Mutating a minibinder against ribonuclease P protein component 1

The target is ribonuclease P protein component 1 from Methanomicrobiales.

Target sequence, which may be one domain of the protein: MITPGNICRHELIGLKAAVERSTNPSQVGISGIVADETKNMLVIFSGDRLKAVQKKGAVFRMHLPDDTLVRVDGSVLVAQPEKRISMRIRKPR

Starting binder sequence: MSEYEREFAEAMAELIKNQSKESAKIMAKVFKKNPMKIDEDEMKELIELLENIANAKSKREFRKEFRKFIRLMMKVM

Every structure and outcome here is computed, so the verdicts reflect predicted interfaces and not measurements of binding.

Q: Binder K17, in helix 1, rests against target I33. What happens with K to Q at position 17?

A: Predicted affinity is essentially unchanged, and the starting design remains the running best. Q17 still lies against target I33, which suggests that this contact does not need a positive charge.

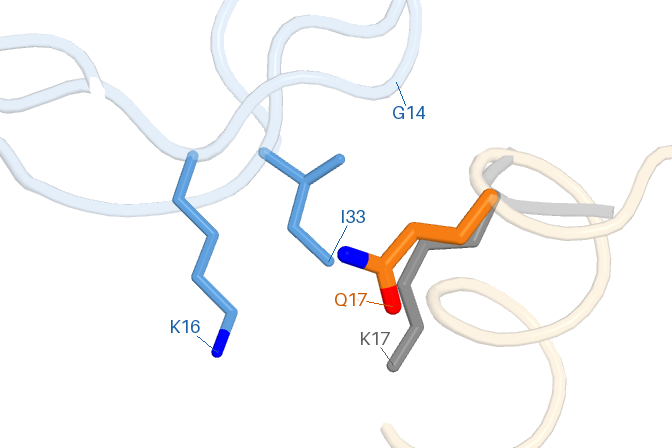
K to Q at position 17, with the old side chain in gray, the new one in orange, and target G14, K16 and I33 in blue. Each close-up shows one of several predicted models, with close polar atoms joined by dashes; only those that persist from model to model count as bonds in the text.

Q: Binder M73, in helix 4, only grazes target L50. How does M to F at position 73 fare?

A: The modelled interface deteriorates, so M73 stays. F73 makes fuller contact with target L50, but binder M12 loses that same leucine and binder F8 loses target D48. The rigid ring may gain its contact at the expense of helix 1.

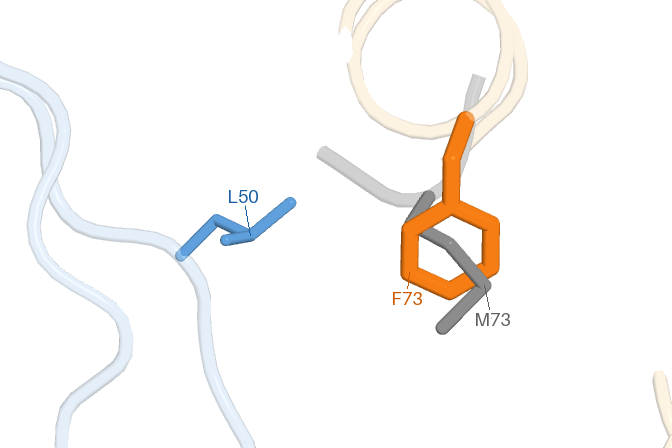
M to F at position 73, beside target L50.

Q: M77, the binder's C-terminal residue, sits in a loop against target R49. What follows from M to D at position 77?

A: The mutation is predicted to be neutral and is not kept. D77 forms a salt bridge with target R49, while binder K17 loses touch with target I33. The charge pair may simply be worth about as much as the packing it replaces.

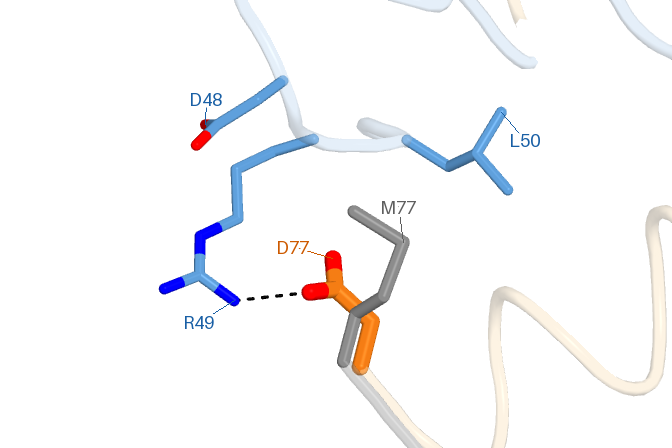
M to D at position 77, with target D48, R49 and L50.

Q: G has no side chain, whereas binder K17 reaches target I33. What does K to G at position 17 do?

A: The modelled interface holds about level, and the running best stands. G17 only brushes target G14 and I33. Binder Q19 gains a hydrogen bond to the backbone of target I13, and binder F66 also meets that residue, while binder M12 loses target L50. These shifts may offset one another.

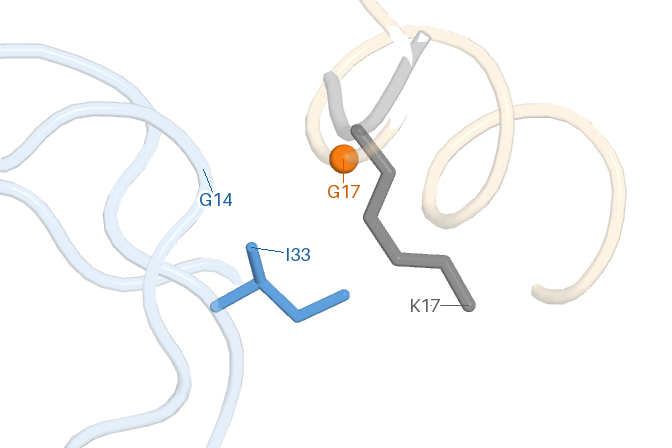
K to G at position 17, near target G14 and I33.

Q: Binder M12, in helix 1, nestles against target F45 and L50. How does this hydrophobic patch receive M to Y at position 12?

A: Predicted affinity decreases sharply, and M12 is retained. The variant cannot be placed on the target with confidence, so its contacts are unknown. A bulky ring with a polar tip probably fits poorly in a space that flexible methionine can adapt to.

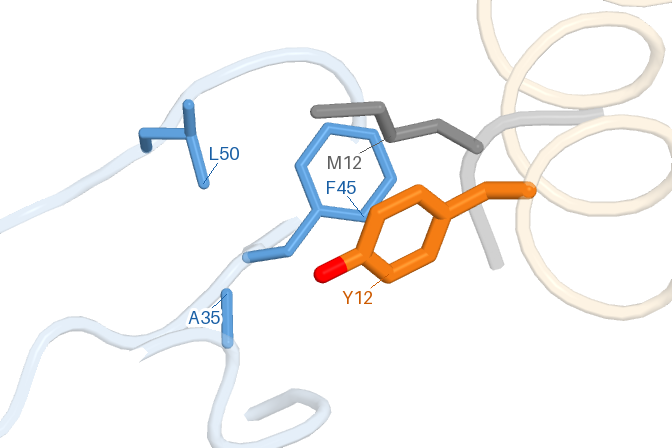
M to Y at position 12, laid onto the earlier design's pose, with target A35, F45 and L50.

Q: From helix 4, binder I70 contacts target A35, D36 and L50. What is the effect of I to M at position 70?

A: It is predicted to be deleterious and is dropped. M70 keeps target A35 and L50 but not D36, while binder F8 loses target D48 and binder M12 loses target L50. Both side chains are hydrophobic, so isoleucine's branched shape seems to matter.

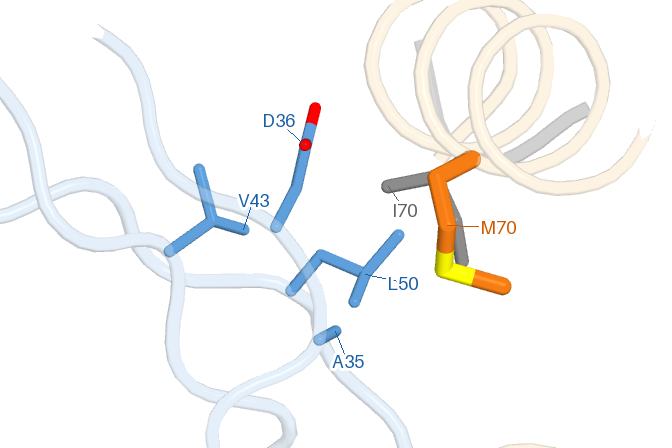
I to M at position 70, among target A35, D36, V43 and L50.

Q: Binder R63, in helix 4, forms a salt bridge with target E11. What comes of R to A at position 63?

A: Predicted affinity stays about the same, and the running best keeps R63. A63 has no lasting contact with the target. Elsewhere, binder A9 gains target D48 and binder K17 loses target I33. The bridge appears dispensable, perhaps because water competes for both charges.

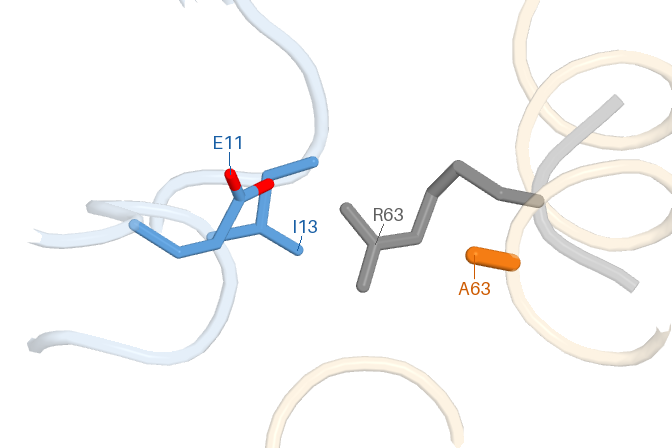
R to A at position 63, with target E11 and I13.

Q: Binder I16, in helix 1, sits against target I33, A35 and F45. Alanine is smaller and favors helices. How does I to A at position 16 turn out?

A: The modelled interface deteriorates severely, and the variant is set aside. No reliable bound arrangement emerges. A methyl group is probably too small to cover the hydrophobic surface that isoleucine buries.

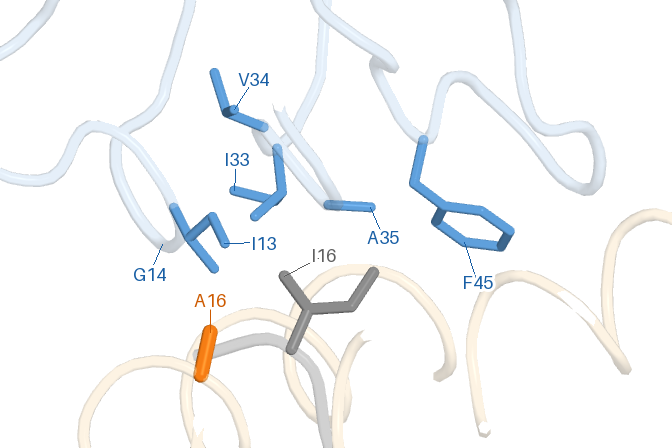
I to A at position 16, with target I13, G14, I33, V34, A35 and F45.

Q: Methionine offers a longer, flexible hydrophobic chain where binder I16 meets target I33, A35 and F45. What about I to M at position 16?

A: This mutation is predicted to be strongly deleterious, so I16 stays. Again the binder has no trustworthy placement. Taken with the alanine variant, this suggests that the site needs isoleucine's particular size and shape as well as its hydrophobicity.

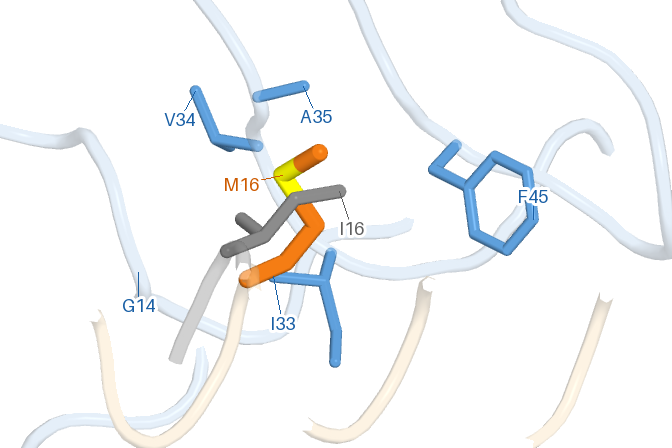
I to M at position 16, with target G14, I33, V34, A35 and F45.

Q: Binder R71, in helix 4, makes a salt bridge to target D36. What results from R to K at position 71, which preserves the charge?

A: There is little change in predicted affinity, and the mutation is not carried forward. K71 makes no persistent target contact, and binder K17 parts from target I33. Binder R67 also pairs with target D36, which may explain why the loss is tolerated.

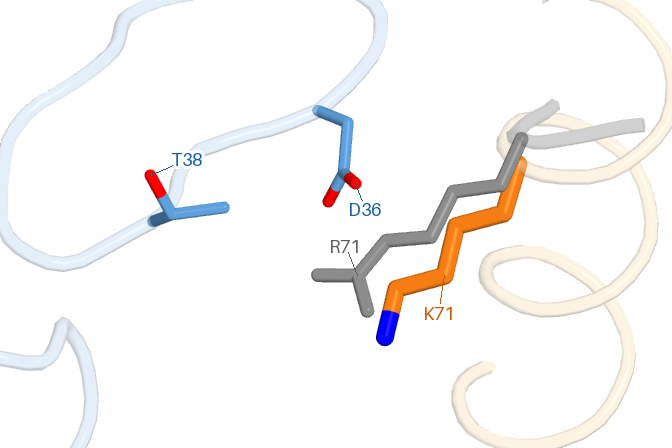
R to K at position 71, near target D36 and T38.

Q: Binder M77 leans on target R49. What does a polar side chain of similar length do, with M to Q at position 77?

A: The modelled interface improves, and this variant becomes the running best. Q77 keeps the contact with target R49, adds one with target L50, and hydrogen bonds to that leucine's backbone. The amide probably supplies an interaction that neither methionine nor the shorter aspartate makes here.

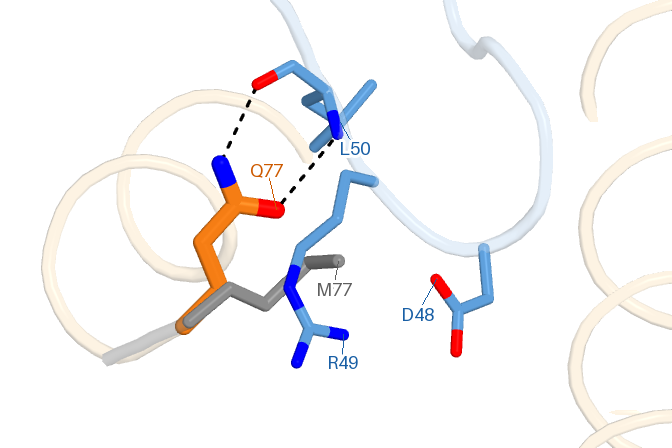
M to Q at position 77, with target D48, R49 and L50.

Q: Binder K37 lies in a loop and has no stable contact with the target. With Q77 in place, what happens with K to P at position 37?

A: Predicted affinity increases, and the running best now carries both P37 and Q77. P37 makes no stable target contact either, so contacts do not explain the gain. Proline restricts the backbone and might steady the loop, but that is conjecture.

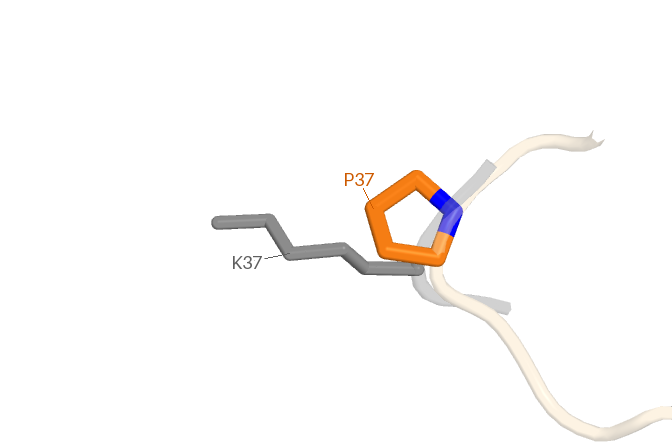
K to P at position 37, with no target residue close enough to be drawn.

Q: Binder E5, in helix 1, sits near target D48, and both are negatively charged. How does E to Q at position 5 fare?

A: It is predicted to be neutral, leaving the running best as it is. Q5 only skims target D48, and binder M74 picks up target V43. The like charges probably cost little, perhaps because solvent screens them.

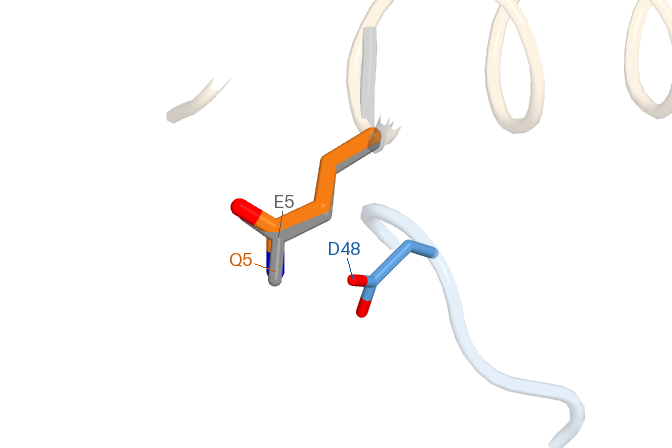
E to Q at position 5, beside target D48.

Q: Binder K29, in helix 2, has no regular partner on the target. What follows from K to R at position 29?

A: The modelled interface is much as before, and K29 stays. R29 finds no partner either, so exchanging positive side chains here likely matters little to the target.

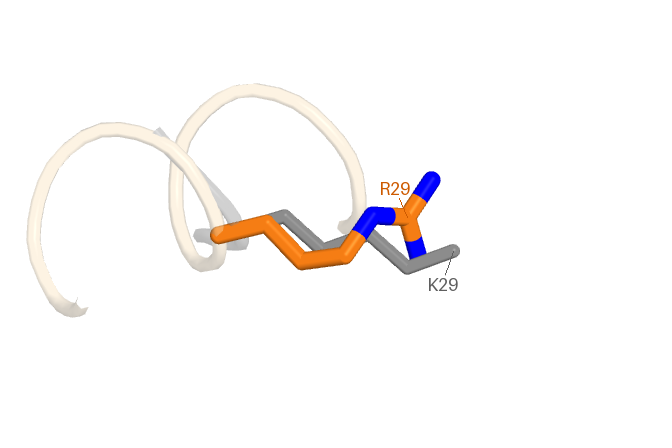
K to R at position 29, with no target residue near enough to show.

Q: Binder K21, also in helix 2, makes no sustained target contact. What does K to H at position 21 do?

A: Predicted affinity hardly moves, and the variant is not adopted. H21 likewise fails to engage the target. Binder M74 gains contact with target V43, apparently too small a change to matter.

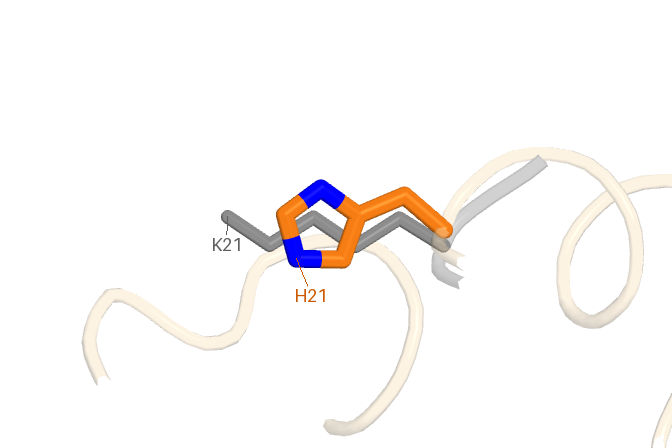
K to H at position 21, with no target residue within drawing range.

Q: In the running best, binder M12 lies against target F45. What is the effect of M to Q at position 12?

A: Predicted affinity decreases steeply, and M12 is kept. Q12 still touches target F45, but binder F8 loses target F45 and D48, and binder A13 loses target F45. Binder M74 gains target V43 and A52, evidently without compensating. Together with the tyrosine variant, this suggests that the position needs a side chain both nonpolar and slender.

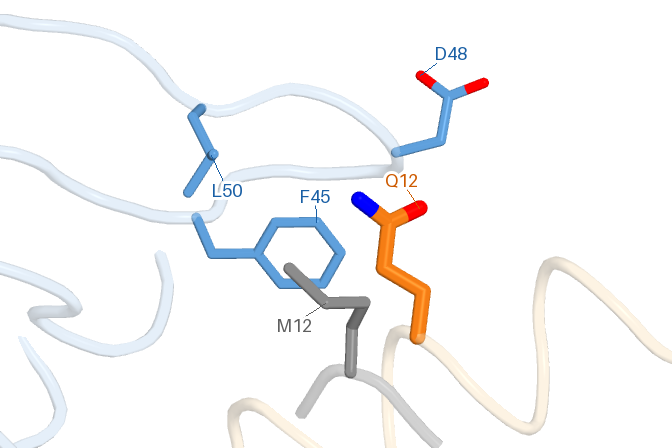
M to Q at position 12, with target F45, D48 and L50.

Q: Binder K17 makes only glancing contact with target G14 and I33 in the running best. What comes of K to R at position 17?

A: The mutation is predicted to be neutral and is not kept. R17 settles more fully against target I33. Since glutamine, glycine and arginine all perform about like lysine, this side chain seems to contribute little.

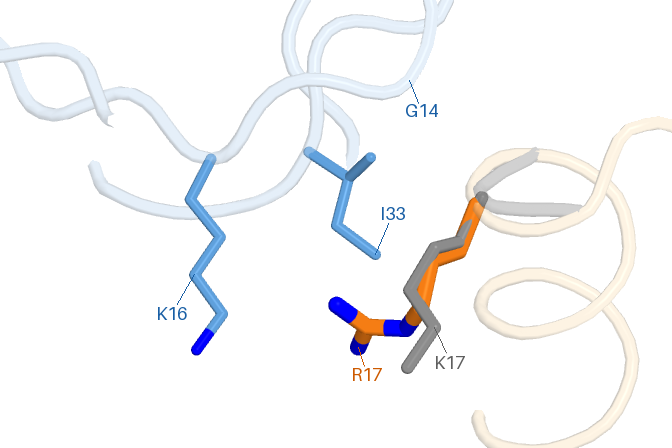
K to R at position 17, near target G14, K16 and I33.

The best design overall carries M to Q at position 77 and K to P at position 37. Its modelled interface is greatly improved over the start and is predicted with confidence.

Final binder sequence: MSEYEREFAEAMAELIKNQSKESAKIMAKVFKKNPMPIDEDEMKELIELLENIANAKSKREFRKEFRKFIRLMMKVQ

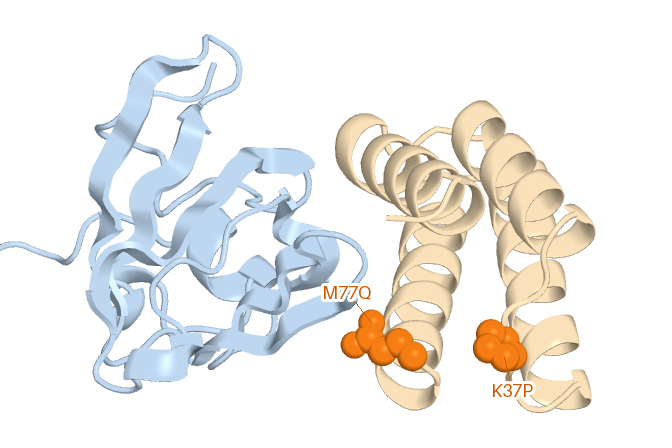
The whole final complex, with the target in pale blue, the binder in pale orange, and the side chains that differ from the start as orange spheres.

Against this target, the predictions favor closely fitted hydrophobic side chains from binder helices 1 and 4 over target I33, A35, F45 and L50. On the binder, that means branched isoleucine at positions 16 and 70 and flexible methionine at position 12, with F8, A13 and M74 alongside. They also favor glutamine at position 77, reaching the backbone of target L50, and proline in the loop at position 37, for reasons that remain unclear.

Binder R63 pairs with target E11, and binder R67 and R71 with target D36. The bridge from either position 63 or position 71 can be lost at little predicted cost, while R67 is untested. Binder positions 5, 17, 21 and 29 tolerate the mutations tried. The predictions argue against shrinking position 16, replacing either key isoleucine with methionine, putting tyrosine or glutamine at position 12, and placing phenylalanine at position 73.